User: The target is the KEOPS complex Pcc1-like subunit from Halobacteria: MFPSTVHLAFEYADAERAALIERSVSQEVGEINGDRSRTTIERDDTTVEVSIEADDLVALRAGLNTWCTLLDVAERCSAR

The starting minibinder is: PKLTIPDLSEKTLRDLARSEERVKEKFAPAFDEIVEKYRKKFAGASSDEDKIKTLRKAFRAARAAAQ

A model of the two together, with the target as the first chain:
Amino acid sequence: MFPSTVHLAFEYADAERAALIERSVSQEVGEINGDRSRTTIERDDTTVEVSIEADDLVALRAGLNTWCTLLDVAERCSAR
Amino acid sequence: PKLTIPDLSEKTLRDLARSEERVKEKFAPAFDEIVEKYRKKFAGASSDEDKIKTLRKAFRAARAAAQ
Repeated sequence: MFPSTVHLAFEYADAERAALIERSVSQEVGEINGDRSRTTIERDDTTVEVSIEADDLVALRAGLNTWCTLLDVAERCSAR
Repeated sequence: PKLTIPDLSEKTLRDLARSEERVKEKFAPAFDEIVEKYRKKFAGASSDEDKIKTLRKAFRAARAAAQ
């Protein structure tokens, strides 16, 4: 069995925005996770970390595309 | 964003990066429209609850556009 993990780190200008984005994307975890992938979202100050563990590369790519899309949307929508 | 992928081959990393680029290219016009709409709504929101609700609506729109 070859679990594959991707770690994404998203840096923001301040902790308030990072916390808001973390709270927003965390609510999507249950809707996005499937039987073949698992996502964990954490925050350290101004950095939001997204870890995706998947059972195969196809599931990993799907998770990567989905979370990168959501975090990009969150960043662009919350930008000044 | 910074991407860290431990223990993956260089070929696999290039394939993942290419996949992300293709998604952005395919849906770029729809994403720009979604971002513009919800950025205005986000800027007008006064509470964290309303800001979160706005972002979640933007997520749903973006996921629908990607289908």

Where do they meet?

Reply: Every structure and binding outcome here is a prediction, untested by experiment. The binder's short opening strand pairs with a target strand through backbone hydrogen bonds to target H7 and A9. Its first helix runs along the target's helical surface from L57 to S78. Its second helix sets I52, L55 and F59 against a largely nonpolar patch that includes target L20, V25, L70 and A74, with salt bridges at the rim.

User: The first trial puts K51M and R56N into the starting design. What happens?

Reply: Predicted binding is sharply reduced. Both positions lie in the second helix. M51 rests against target L20 as the lysine does, but has no charge. N56 keeps the hydrogen bond to target Q27 while losing arginine's packing there and its salt bridge with target E28. Removing positive charge may be costly, though this trial cannot apportion the blame. The start remains the running best.

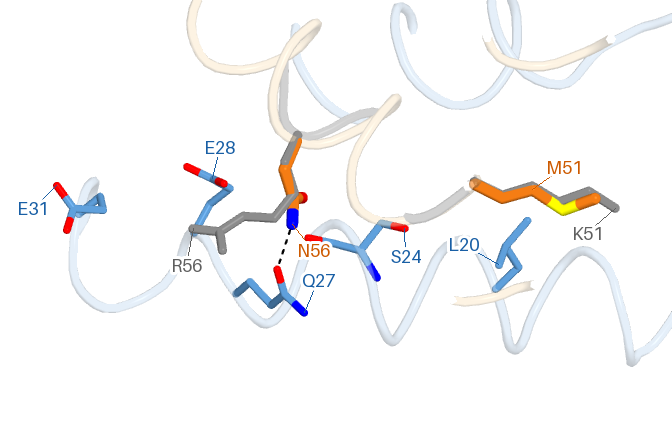
K51M and R56N are shown with old side chains in gray, new ones in orange, and target residues, including L20, Q27 and E28, in blue. Here and below, any dashes link polar atoms that lie close in one sampled model; a bond that most other predictions lack is treated as absent in the text.

User: What if R56N comes with D32E instead?

Reply: Predicted binding is about the same, and neither substitution is kept. E32, in the first helix, preserves the salt bridge with target R76, and binder F31 gains contact with target V73. N56 again loses the bridge to target E28, so that loss can be tolerated. This casts suspicion on K51M, or its pairing with R56N, in the previous trial.

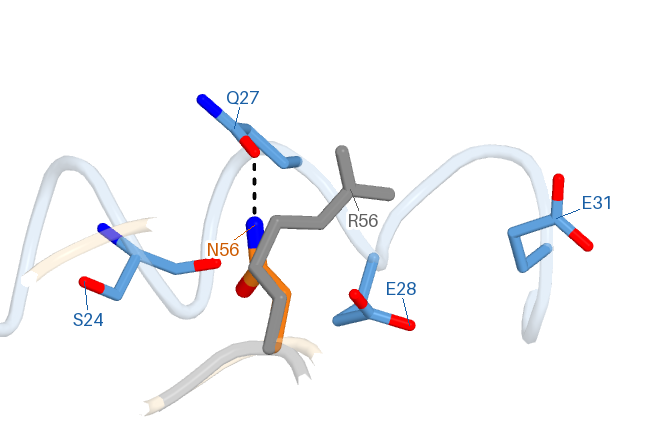
R56N is shown beside target S24, Q27, E28 and E31.

User: How does L16M fare?

Reply: It leaves predicted binding essentially unchanged. L16, in the first helix, lies against target L57, L60, R61 and L64. Methionine gives up L57 but holds the rest, plausibly because it is similarly nonpolar and close in size. Leucine stays.

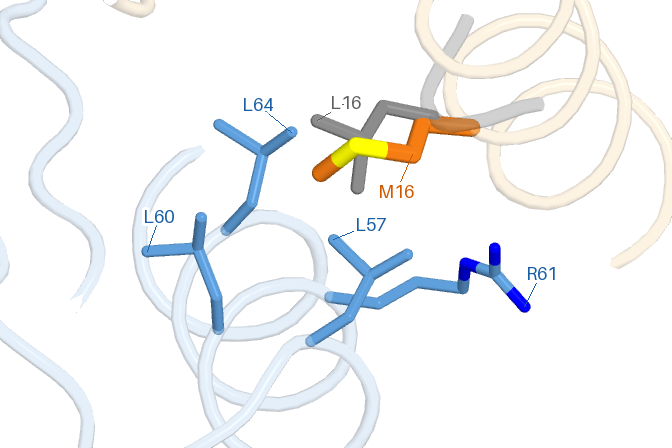
L16M is shown among target L57, L60, R61 and L64.

User: And K2Y with V23K?

Reply: Predicted binding holds level, so the pair is set aside. Binder position 2 bonds to target A9 through its backbone, which tyrosine does as well as lysine. In the first helix, K23 only grazes target N65, where valine sits snugly, and binder L16 loses touch with target L57.

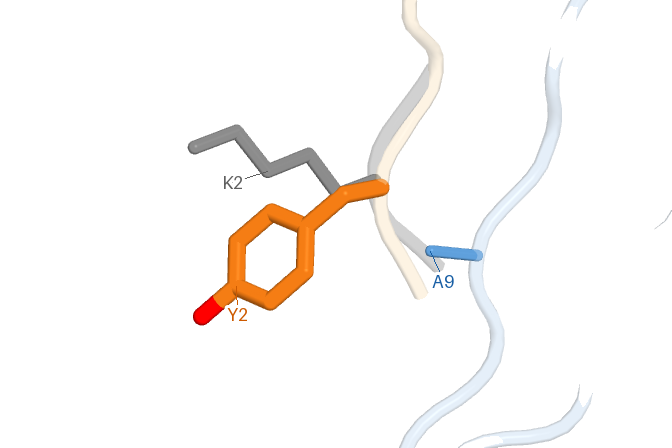
K2Y is shown next to target A9.

User: What about L8K with D32E?

Reply: There is no real change in predicted binding. The binder's loop residue L8 merely brushes target S4 and L60, and lysine there finds no lasting partner. E32 maintains the bridge to target R76. Binder E20 gains a backbone hydrogen bond with target N65 and binder F31 reaches target V73, without evident net benefit. Neither substitution is carried forward.

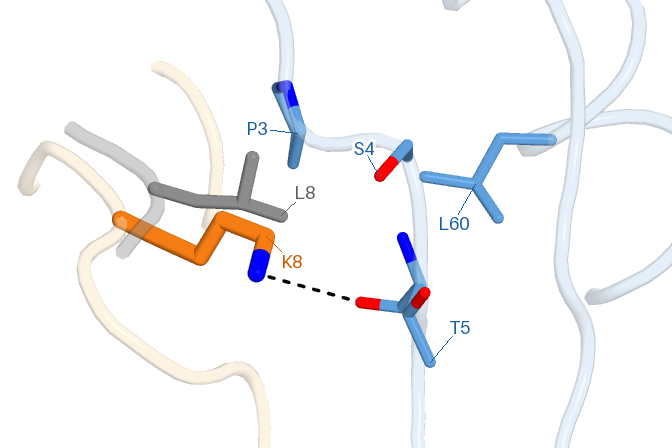
L8K is shown near target P3, S4, T5 and L60.

User: What comes of V35M and F42M together?

Reply: They reduce predicted binding and are dropped. Both sit in the first helix. M35 adds target V73 to valine's contacts with R76 and C77, while M42 keeps target C77 and S78 but loses L20. Binder V23 also parts from target N65, and binder D48 from target L20. The broad phenylalanine ring may span this surface better than a flexible methionine, but neither substitution is tested alone.

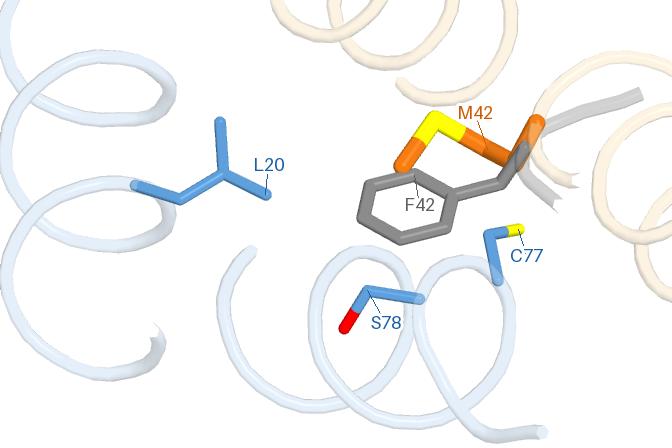
F42M is shown with target L20, C77 and S78.

User: How about R56Y with R60A?

Reply: Predicted binding is reduced, and the start is still the running best. In the second helix, Y56 leans on target E28, but the salt bridge to it and the hydrogen bond to target Q27 are gone. A60 loses arginine's faint contact with E28. Binder R63 now pairs with E28 and leaves target L70. Since asparagine at 56 keeps the Q27 bond and can be tolerated, that bond may matter, although removing both arginines near an acidic residue could also explain the result.

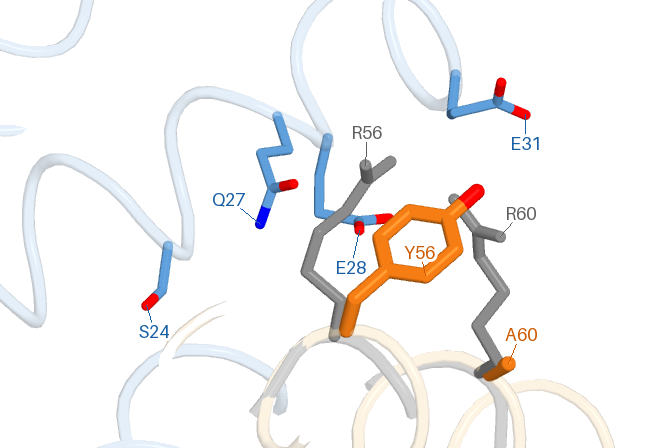
R56Y and R60A are shown near target S24, Q27, E28 and E31.

User: What does Y38M do?

Reply: It reduces predicted binding, so tyrosine stays. Y38, in the first helix, only skims target C77, whereas methionine settles against it. The contacts do not explain the decline.

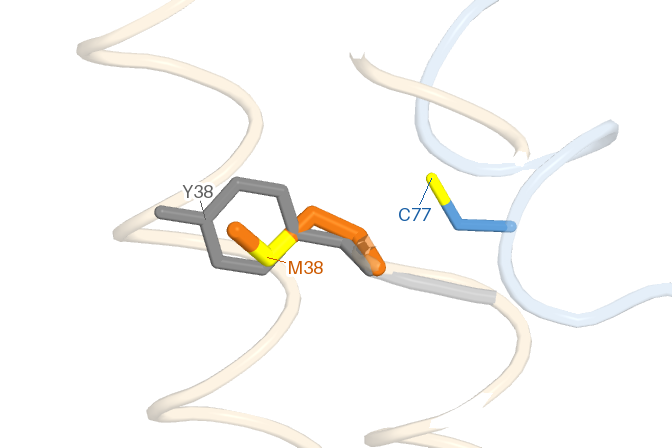
Y38M is shown beside target C77.

User: And V23R?

Reply: Predicted binding is improved. Valine at this first-helix position reaches only target N65. Arginine keeps that contact, extends along target C68 and T69, and hydrogen bonds to T69. Its long stem and polar tip seem well suited to this partly polar surface. Charge alone is an unlikely explanation, since lysine here, tried alongside K2Y, hardly engages the target. The V23R design becomes the running best.

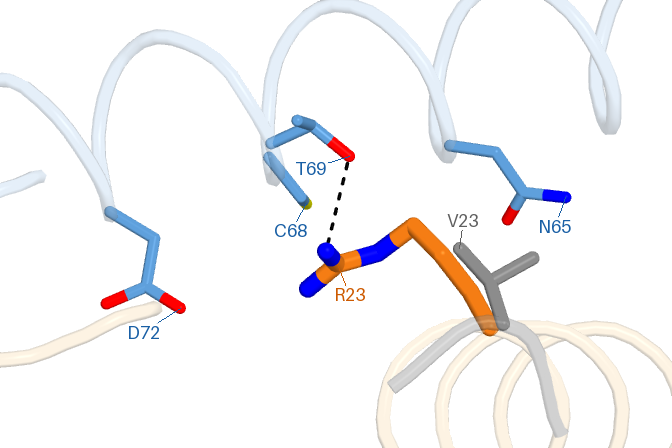
V23R is shown with target N65, C68, T69 and D72.

User: On that background, what is the effect of R39I?

Reply: Predicted binding is reduced, and R39 stays. From the first helix, it touches target C77 and hydrogen bonds to the backbone of target A79 and R80. Isoleucine retains only the C77 contact. The salt bridge with target E28 also passes from binder R56 to R60. The cost could come from the lost bonds or from placing a branched, nonpolar side chain at this edge.

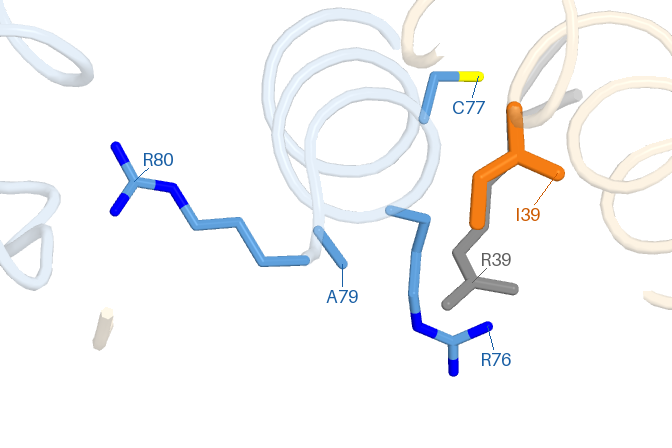
R39I is shown near target R76, C77, A79 and R80.

User: What happens with L55W and R56T?

Reply: Predicted binding is greatly reduced, and both are discarded. In the second helix, W55 keeps leucine's contacts with target S24 and A74 and adds L20, I21 and S78. T56 still hydrogen bonds to target Q27 but lacks the E28 bridge. Farther off, binder E20 loses target C68, and binder R39 loses its bonds to the target backbone. Tryptophan's bulk may push the binder out of position, though its effect cannot be separated from threonine's.

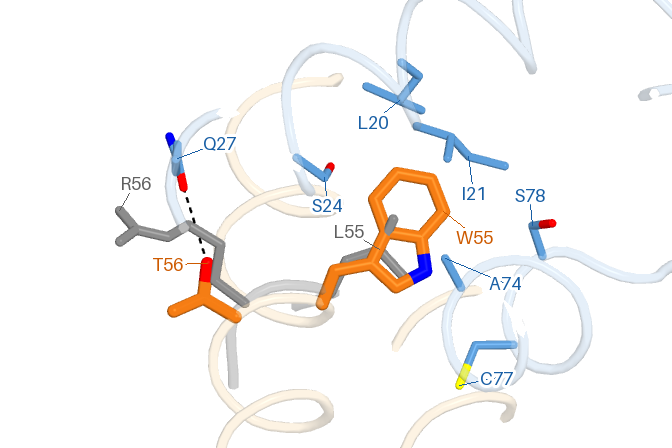
L55W and R56T are shown among target L20, I21, S24, Q27, A74 and S78.

User: How does P6L turn out?

Reply: The result is reduced predicted binding, so proline remains. In the running best this loop residue has no stable target contact, and leucine only brushes target T5, while distant binder F42 loses target C77. Proline restricts the backbone, so its value may lie in shaping the loop.

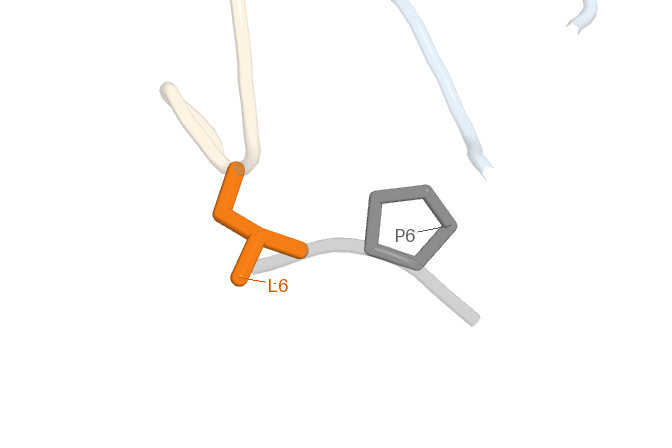
P6L is shown with the old binder laid onto the new pose and no target residue near enough to draw.

User: What about R63E?

Reply: Predicted binding is effectively unchanged. R63, late in the second helix, lies against target I32 and L70. Glutamate keeps L70, loses I32 and brings a negative charge close to target E28. Tolerating even this suggests a permissive position. The running best keeps arginine.

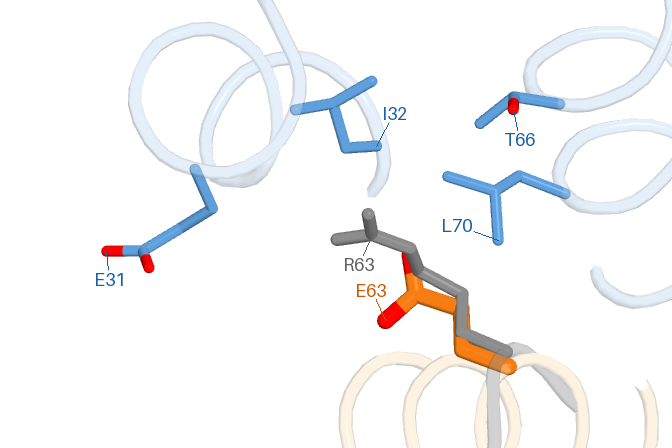
R63E is shown with target E31, I32, T66 and L70.

User: And R39K together with R63Q?

Reply: Predicted binding stays about where it is, and neither is adopted. K39 touches target C77 without arginine's bonds to the target backbone, Q63 holds target L70 but not I32, and binder R60 gains a salt bridge with target E28. Those backbone bonds thus look dispensable, which suggests that the trouble with R39I lies more in isoleucine itself.

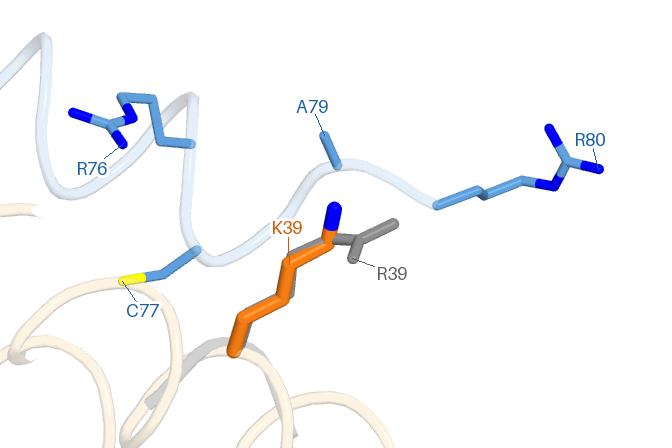
R39K is shown near target R76, C77, A79 and R80.

User: What does T4E give?

Reply: Much the same predicted binding. In this comparison the strand residue T4 has only a glancing contact with target H7, and glutamate just skims target T5 and H7. Neither side chain appears to contribute much, and threonine stays.

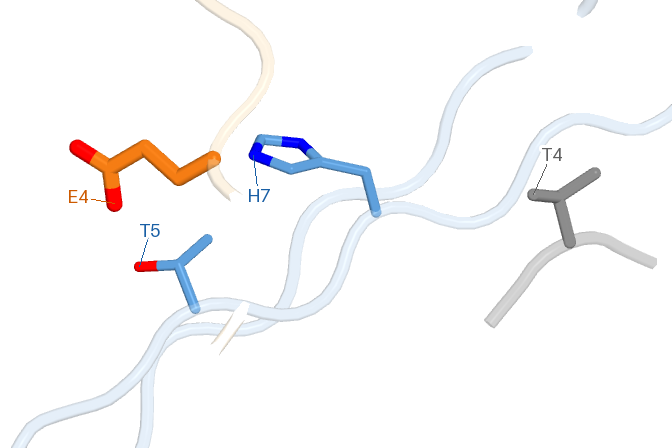
T4E is shown beside target T5 and H7, with the old binder laid onto the new pose.

User: How do L3Y and R39G fare?

Reply: Together they improve predicted binding, and both join V23R in the running best. On the strand, Y3 keeps leucine's contact with target L8 and also reaches L64 on a target helix. G39 gives up arginine's hydrogen bonds and scarcely meets target C77 and R80.

Other contacts shift too. Binder D7 meets target S4, binder E20 meets target L64, and binder R23 bonds to the backbone of target N65. Meanwhile binder L16 loses target L64, and binder S19 loses target R61 and N65. The larger aromatic ring may fill the space between the target's strand and helix, but neither substitution can be credited alone.

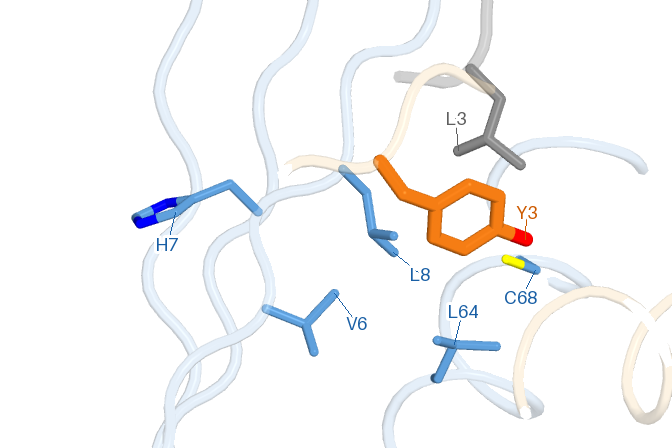
L3Y is shown among target V6, H7, L8, L64 and C68, with the old binder laid onto the new pose.

User: What about K2L?

Reply: Predicted binding shows no clear change, so lysine is retained. The backbone hydrogen bond to target A9 persists, as it does with tyrosine, which fits a position that works through its main chain. Binder L16 regains target L64, while binder D7, E20 and L55 lose target S4, L64 and C77, respectively.

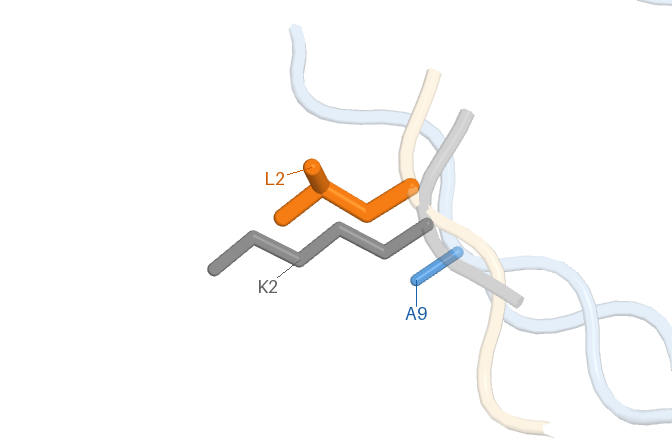
K2L is shown next to target A9.

User: And I5G?

Reply: Predicted binding is improved, and the substitution is carried forward. Although I5 touches target V6 in the starting design, this loop residue has no persistent partner in the running best. Glycine itself only grazes target T5, but binder L8 now settles against target V6 and L60, and binder L16 regains target L64. Binder P6 loses target H7, and L16 loses target L57. Glycine's small size and flexibility may let the loop seat a nearby residue better.

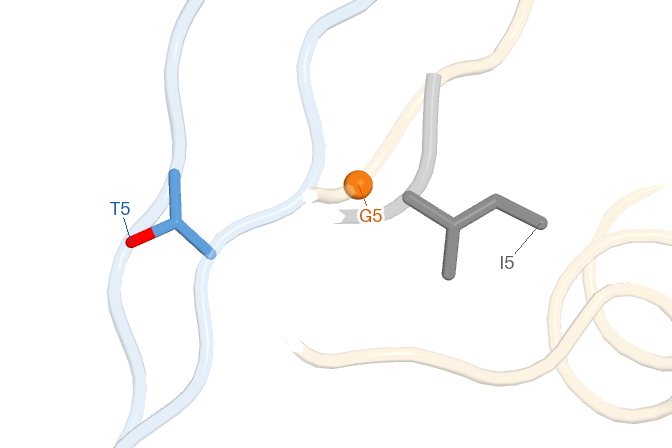
I5G is shown beside target T5.

User: Which design is best overall, and what does this target want from a binder?

Reply: The best carries L3Y, I5G, V23R and R39G. Its predicted binding is greatly improved over the start, and its interface is modelled with confidence. Its sequence is: PKYTGPDLSEKTLRDLARSEERRKEKFAPAFDEIVEKYGKKFAGASSDEDKIKTLRKAFRAARAAAQ

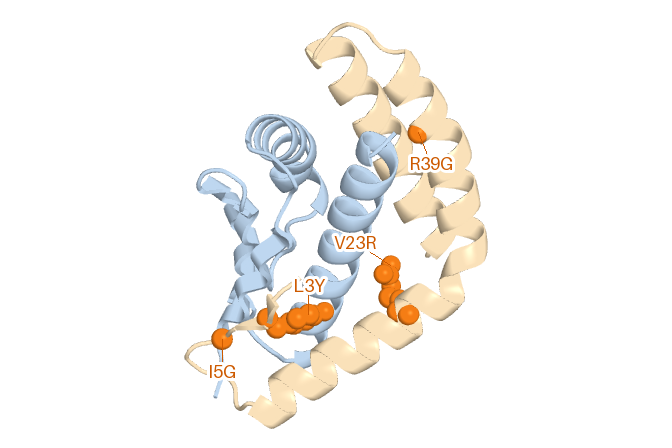
The whole final complex is shown with the target in pale blue, the binder in pale orange and the side chains that differ from the start as orange spheres.

The predictions favor a binder strand whose backbone at positions 2 and 4 pairs with target A9 and H7, with some freedom in those side chains. They favor tyrosine at 3, reaching target L8 and L64, at least when accompanied by glycine at 39. In the loop they prefer glycine at 5 and proline at 6, with binder L8 lying against the target.

Along the first helix, position 16 accepts leucine or methionine, and position 23 does best with arginine, long enough to hydrogen bond to target N65 and T69. Either acidic residue at 32 pairs with target R76, and in the final model binder K24 and E36 pair with target D72 and R80. Binder F42, I52, L55 and F59 supply the main nonpolar surface, although I52 and F59 are never varied. At the rim, a polar side chain at 56 that bonds to target Q27 appears useful, while 63 is forgiving.

The predictions argue against P6L, Y38M and R39I individually, against the pairs V35M with F42M and R56Y with R60A, and most strongly against K51M with R56N and L55W with R56T. Touching more of the target is no guarantee of better predicted binding, so judge each side chain also by what happens to the rest of the interface.